The target is a bacterial DUF1858 domain-containing protein.

Target sequence: MAEKKFNKDMVIGEVLKVNPEAIKVIQKYFGQGCFTCPGMNMESISFGAMMHNIDPEVIVKELNEID

Starting nanobody, numbered sequentially along the chain: EVQLVESGGGLVQAGGFLRLSCELRGSTIDGYIMAWFRQAPGKEREFVAGMIKYPAYMEFVKGRFTISRDNAKSTVYLQMSSLKPEDTAIYFCARFEPGYSPLDLSNIDYWGRGTQVTVSS

Computed backbone of the complex, before any changes:
Amino acid sequence: MAEKKFNKDMVIGEVLKVNPEAIKVIQKYFGQGCFTCPGMNMESISFGAMMHNIDPEVIVKELNEID
Amino acid sequence: EVQLVESGGGLVQAGGFLRLSCELRGSTIDGYIMAWFRQAPGKEREFVAGMIKYPAYMEFVKGRFTISRDNAKSTVYLQMSSLKPEDTAIYFCARFEPGYSPLDLSNIDYWGRGTQVTVSS
């Protein structure tokens, strides 16, 4: 099993700093528009999950499976 | 006519508890983001918590508040515990569309009139 690197409370910008490949997962669940606003540095994975009615643990699990 | 009606505010001692309720009349909460905001005197209105099915909270909540909802009653709740004087504010209920950030207040479709919460030391 891959060691858990990410959690739902991390800000999206921090996630992308840790692993730039995370953008593929973030775009999959939150769409392409979320990367052009300042909210990326202020909004967590849990915020995006709430906005899009997605279980944040689904997103976190997929993020932790990258490389 | 769509109307959000908050209740449950009041005066409470620091460390105390309150449960806020917000009933939506004239429409449904099903499928919409329901959220709580607050506005302290002299400050901007700020997001506290929101949910459709899964919640998100601002960091200042620090696990002290819990948002929940009952779609059958068209009602959203905010259970507040470990209250601090800094939590003193008017608390507003709001409804808005999925996919929009509550950090931009122009995204809110409906606001309640608010309920006052006052936390004394």
């Amino acid at each position: 099993m891959a060691e858990k690197k990410f959690n739902k409370d991390m800000v999206i910008g921090e996630v992308l700093k840790v692993n730039p490949e995370a953008i593929k997962v973030i775009q999959k669940y939150f769409g392409q528009g979320c990367f052009t606003c300042p909210g990326m540095n202020m909004e967590s994975i849990s915020f995006g999950a709430m906005m899009h009615n997605i279980d944040p643990e689904v997103i976190v699990k997929e993020l932790n499976e990258i490389d | 006519e769509v109307q959000l009606v908050e209740s449950g505010g009041g005066l409470v001692q620091a460390g105390g508890f309150l449960r806020l309720s917000c009933e939506l009349r004239g429409s449904t909460i099903d499928g919409y983001i329901m959220a709580w905001f607050r506005q302290a005197p002299g400050k901007e209105r700020e997001f506290v918590a929101g949910m459709i099915k899964y919640p998100a909270y601002m960091e200042f909540v620090k696990g002290r508040f819990t948002i929940s909802r009952d779609n059958a009653k068209s009602t959203v709740y905010l259970q507040m515990s470990s209250l601090k004087p800094e939590d003193t504010a008017i608390y507003f209920c709001a409804r808005f569309e999925p996919g929009y950030s509550p950090l931009d207040l122009s995204n809110i479709d409906y606001w309640g009139r608010g309920t006052q919460v006052t936390v004394s030391s």

All structures and outcomes here are computed from models of the interface, and none is measured.

## Trial 1: Y54H/A56V

With Y54H/A56V in CDR2, computed binding goes down sharply. In the starting design, binder Y54 lies against target I54, D55 and P56, while binder A56 tucks against target F47 and M50. The variant has no reliable docking position. Histidine may cover its patch poorly, or valine may crowd the helix, but the trial cannot separate the two.

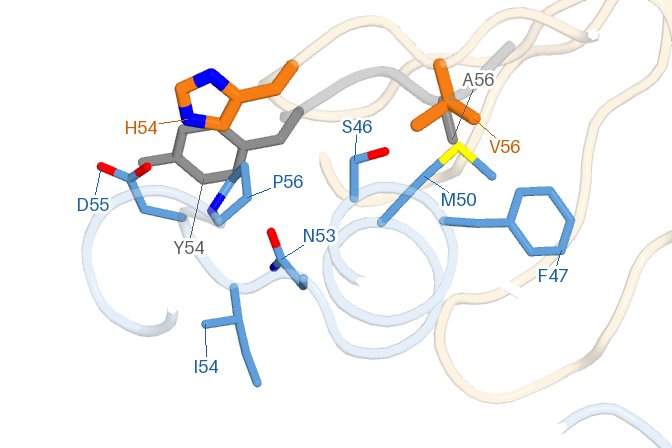
Y54H/A56V near target F47, M50 and N53 to P56, with old side chains gray, new ones orange and target residues blue. Throughout, dashed lines are the polar contacts of just the one model drawn; the description keeps to bonds found in a majority of the models.

## Trial 2: I52V/S101T

I52V/S101T ranks about the same as the start and is not kept. Binder V52 touches target N53 as isoleucine does, and binder T101 preserves serine's hydrogen bond to target E43 and its contact with target M51. Both conservative substitutions appear to do the same job as the originals.

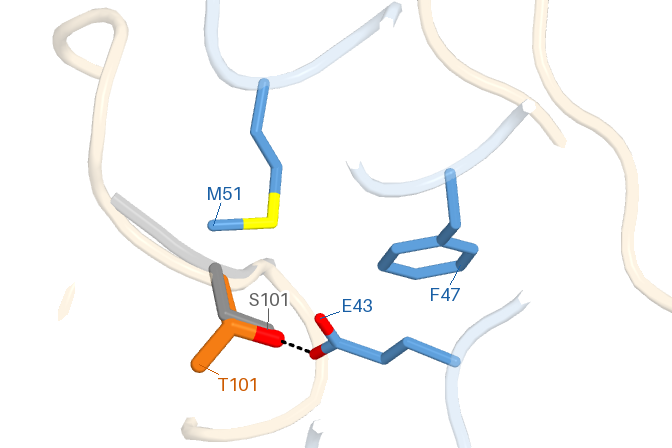
S101T beside target E43, F47 and M51.

## Trial 3: Y54R/G99R

The Y54R/G99R variant is predicted to bind far more weakly. It replaces both the aromatic ring at binder position 54 and a CDR3 glycine whose backbone hydrogen-bonds to that of target M51. Long, charged arginines may be hard to accommodate here, though the complex is too uncertain to show which is responsible.

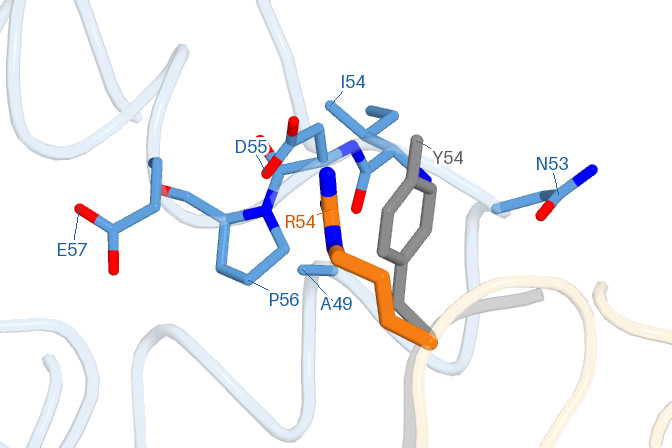
Y54R, overlaid on the earlier pose, near target N53 to E57.

## Trial 4: K53N/L103R

K53N/L103R ranks better and becomes the working design. Binder N53 keeps the backbone hydrogen bond to target N53 and adds another through its side chain. In CDR3, L103's packing against target E43 and F47 gives way to a salt bridge from R103 to that glutamate, while binder S101 loses its hydrogen bond to it. Amide with amide and positive with negative are both sensible pairings, and either could supply the gain.

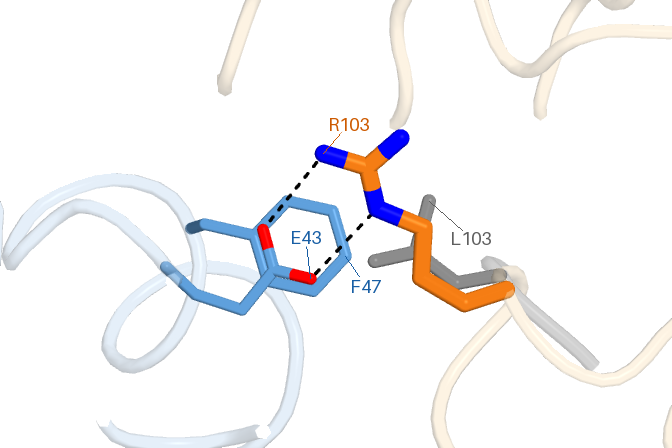
L103R beside target E43 and F47.

## Trial 5: M58E

Computed binding goes up with M58E, which is carried forward. In CDR2, M58 rests on target F47, whereas E58 has no consistent partner on the target. Binder R103 now packs against that phenylalanine, so removing the methionine may let the arginine settle more closely.

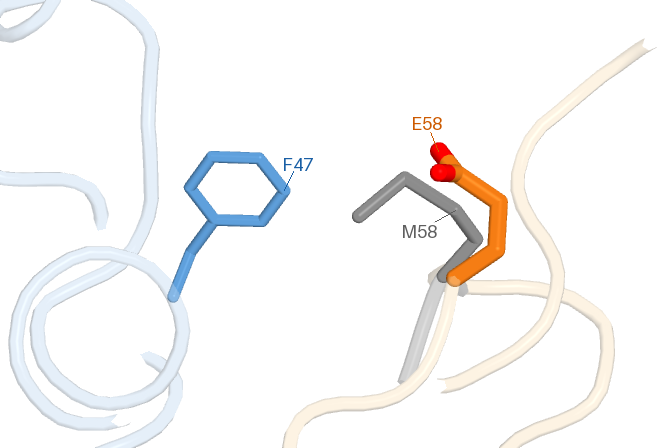
M58E near target F47.

## Trial 6: G99P/Y100K

Adding G99P/Y100K in CDR3 gives a design predicted to bind more tightly, and both substitutions stay. Binder P99 trades glycine's backbone hydrogen bond with target M51 for packing against target H52. Binder position 100 only grazes target M51 before and after, and binder P102 gains contact with target M50. Proline cannot donate a backbone hydrogen bond but may stiffen the loop usefully, although its effect is not isolated.

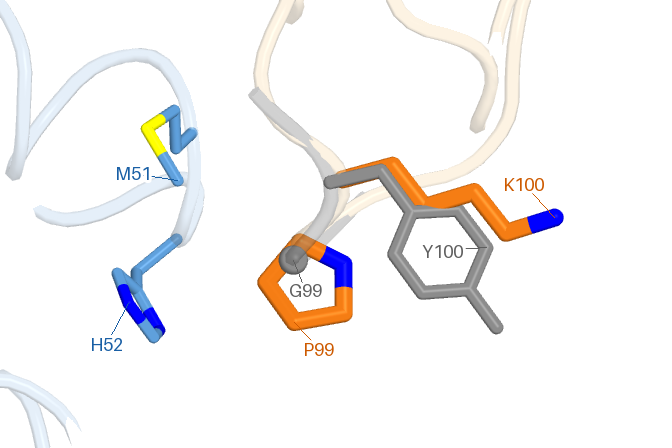
G99P/Y100K beside target M51 and H52.

## Trial 7: P99V/R103E

P99V/R103E ranks far worse than the working design. It removes the proline that meets target H52 and reverses the charge that pairs with target E43. Repulsion between the glutamates is a plausible cause, but no dependable complex emerges, and the valine may contribute too.

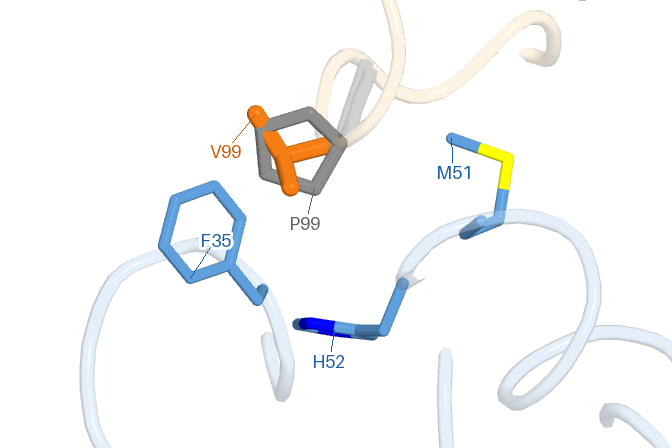
P99V near target F35, M51 and H52.

## Trial 8: S101M

S101M sends computed binding down. Binder S101 touches target M51, and the longer methionine also reaches target G39, M40 and F47. Binder R103 gains packing against target E43, but binder P102 loses target M50. The added bulk may shift CDR3 in a way that the extra contacts do not repay.

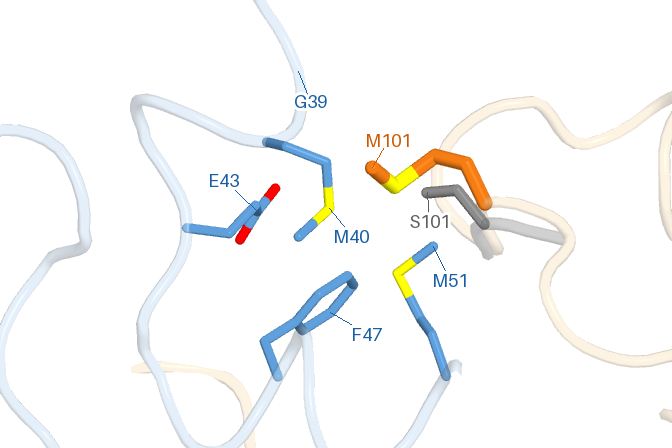
S101M among target G39, M40, E43, F47 and M51.

## Trial 9: P55A/P102L

Much weaker binding is predicted for P55A/P102L. Binder position 55 remains marginal, while L102 keeps proline's contacts with target F47 and M50 and adds M51. Its neighbors let go, however: binder P99, S101 and R103 lose target H52, M51 and F47, respectively. Binder K62 gains a contact with target D9. The pattern suggests that P102 holds CDR3 in shape, though P55A may share the blame.

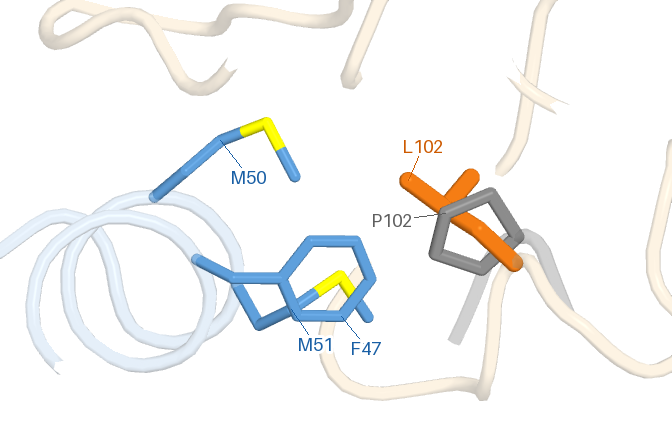
P102L beside target F47, M50 and M51.

## Trial 10: Y54F/P102T

Under Y54F/P102T, computed binding drops steeply. Binder F54 retains tyrosine's contacts with target N53 through P56. Binder T102, in contrast, leaves target F47 and M50 and merely brushes M51, and binder P99 and S101 again lose their partners. That points toward the missing proline without ruling out a role for the tyrosine hydroxyl.

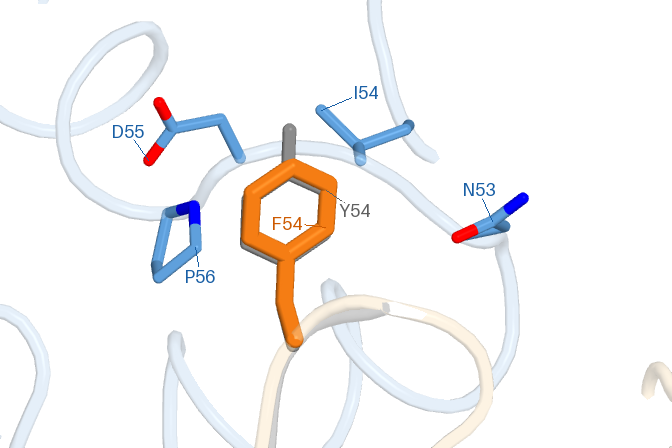
Y54F beside target N53, I54, D55 and P56.

## Trial 11: K100N

K100N leaves computed binding essentially unchanged, so the working design keeps its lysine. Either side chain only skims target M51, which suggests that a positive charge at this CDR3 position matters little.

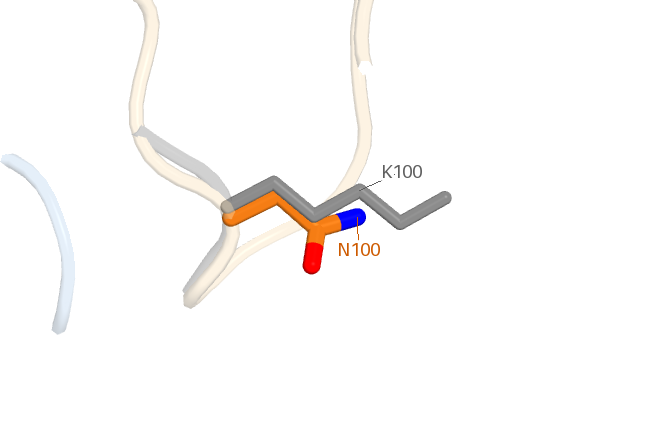
K100N, with no target residue close enough to be drawn.

## Trial 12: G50Q

The design ranks much worse with G50Q in CDR2. Binder G50 makes only glancing contact with target M50, and the glutamine variant cannot be placed with confidence. The likely reading is that glycine leaves space that the target or neighboring binder residues need.

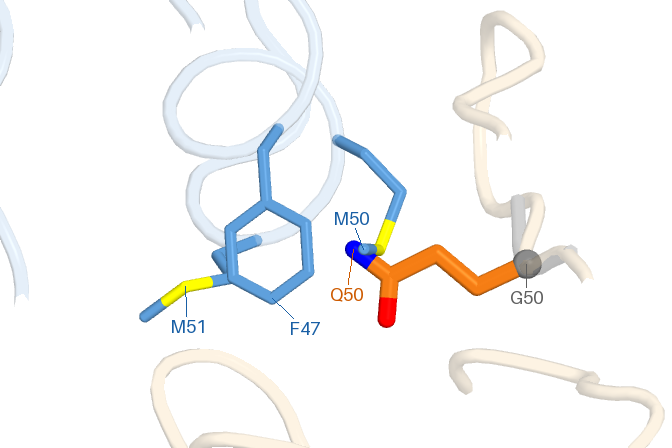
G50Q, overlaid on the earlier pose, near target F47, M50 and M51.

## Trial 13: R103N

R103N is predicted to bind more weakly. Binder N103 hydrogen-bonds to target E43 but lacks arginine's salt bridge and its packing against target F47. Binder E58 also ends up near the like-charged target E43, while binder K62 forms a salt bridge with target D9. This single substitution suggests that arginine's charge and reach are both useful.

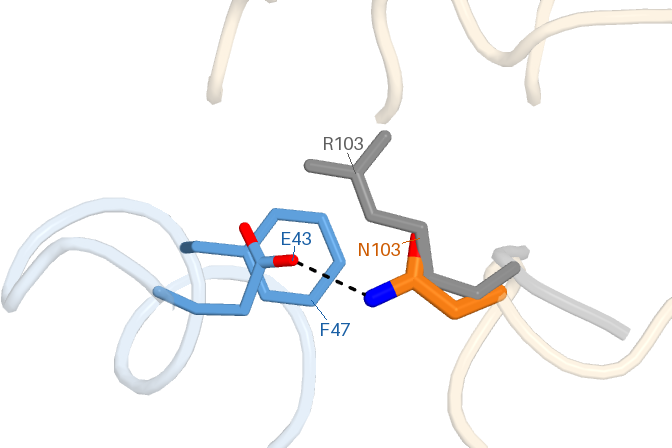
R103N beside target E43 and F47.

## Trial 14: K100Y/R103F

Computed binding falls a long way with K100Y/R103F. Binder position 100 returns to its original tyrosine, and position 103 gets a ring that cannot form a salt bridge with target E43. Losing the charge would fit the other replacements of R103, but there is no trustworthy bound model to confirm it or to clear the tyrosine.

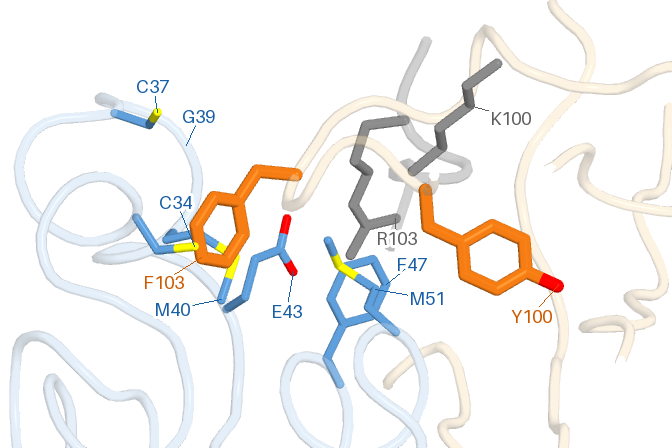
K100Y/R103F, overlaid on the earlier pose, near target M40, E43, F47 and M51.

## Trial 15: I52E/N53G

I52E/N53G ranks worse. Binder E52 still touches target N53, and binder G53 keeps the backbone hydrogen bond to it, but the asparagine's side-chain hydrogen bond and packing disappear. Those losses could explain the result, as could a more flexible CDR2 or the added negative charge.

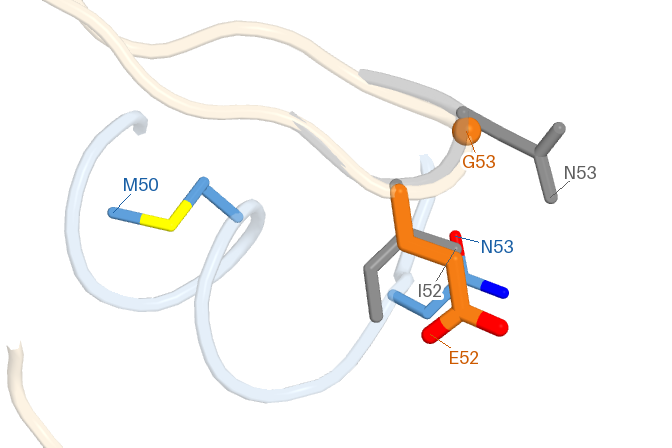
I52E/N53G near target M50 and N53.

## Trial 16: P55V

With P55V, computed binding goes down. Binder P55 hardly reaches target S46 and M50, whereas valine packs against target M50, N53 and I54, and binder Y57 gains target S46, F47 and M50. In exchange, the binder's framework F47 loses target M50, and target N53 loses both the backbone hydrogen bond from binder N53 and its contact with binder Y54. CDR2 seems to be reseated at the expense of more valuable interactions.

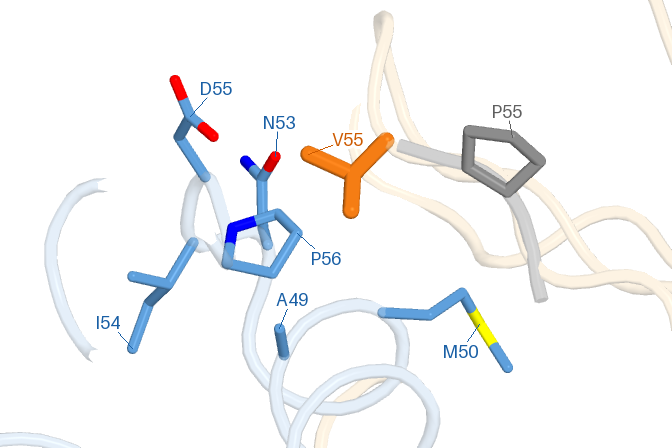
P55V, with the old binder overlaid on the new pose, near target M50, N53 and I54.

## The final design and what the target favors

The best design is the working design from trial 6, carrying K53N/M58E/G99P/Y100K/L103R. It ranks far better than the start, and its interface is predicted with moderate confidence.

Final sequence: EVQLVESGGGLVQAGGFLRLSCELRGSTIDGYIMAWFRQAPGKEREFVAGMINYPAYEEFVKGRFTISRDNAKSTVYLQMSSLKPEDTAIYFCARFEPPKSPRDLSNIDYWGRGTQVTVSS

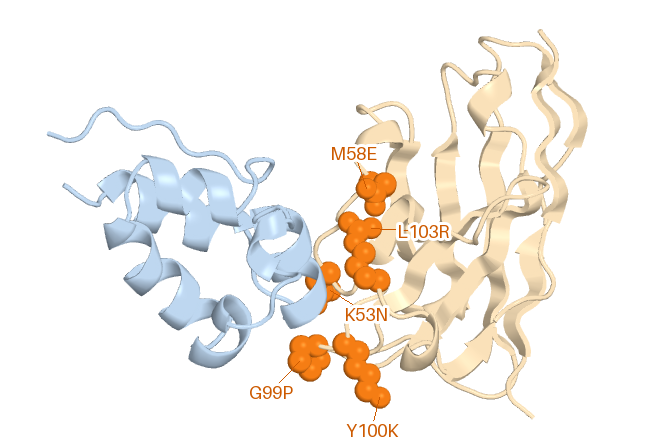
The final complex, with the target pale blue, the binder pale orange and side chains that differ from the start as orange spheres.

The predictions favor covering the target's hydrophobic helix face, F47, M50 and M51, with binder I33, F47 and the compact A56, S101 and P102, while binder P99 meets target H52. Beside that face, target E43 is best served by arginine at binder position 103, which supplies both a salt bridge and packing. The target's N53 to P56 stretch suits an aliphatic residue at binder position 52, a hydrogen-bonding asparagine at 53 and an aromatic ring at 54, though these preferences rest on paired substitutions. Binder position 58 does better with glutamate than methionine, and position 100 accepts lysine or asparagine.

On the binder, the predictions argue against removing the positive charge at 103, putting long side chains at 50 or 101, and replacing the prolines at 55 and 102. Substitutions that gain contacts can still rank worse when they dislodge their neighbors.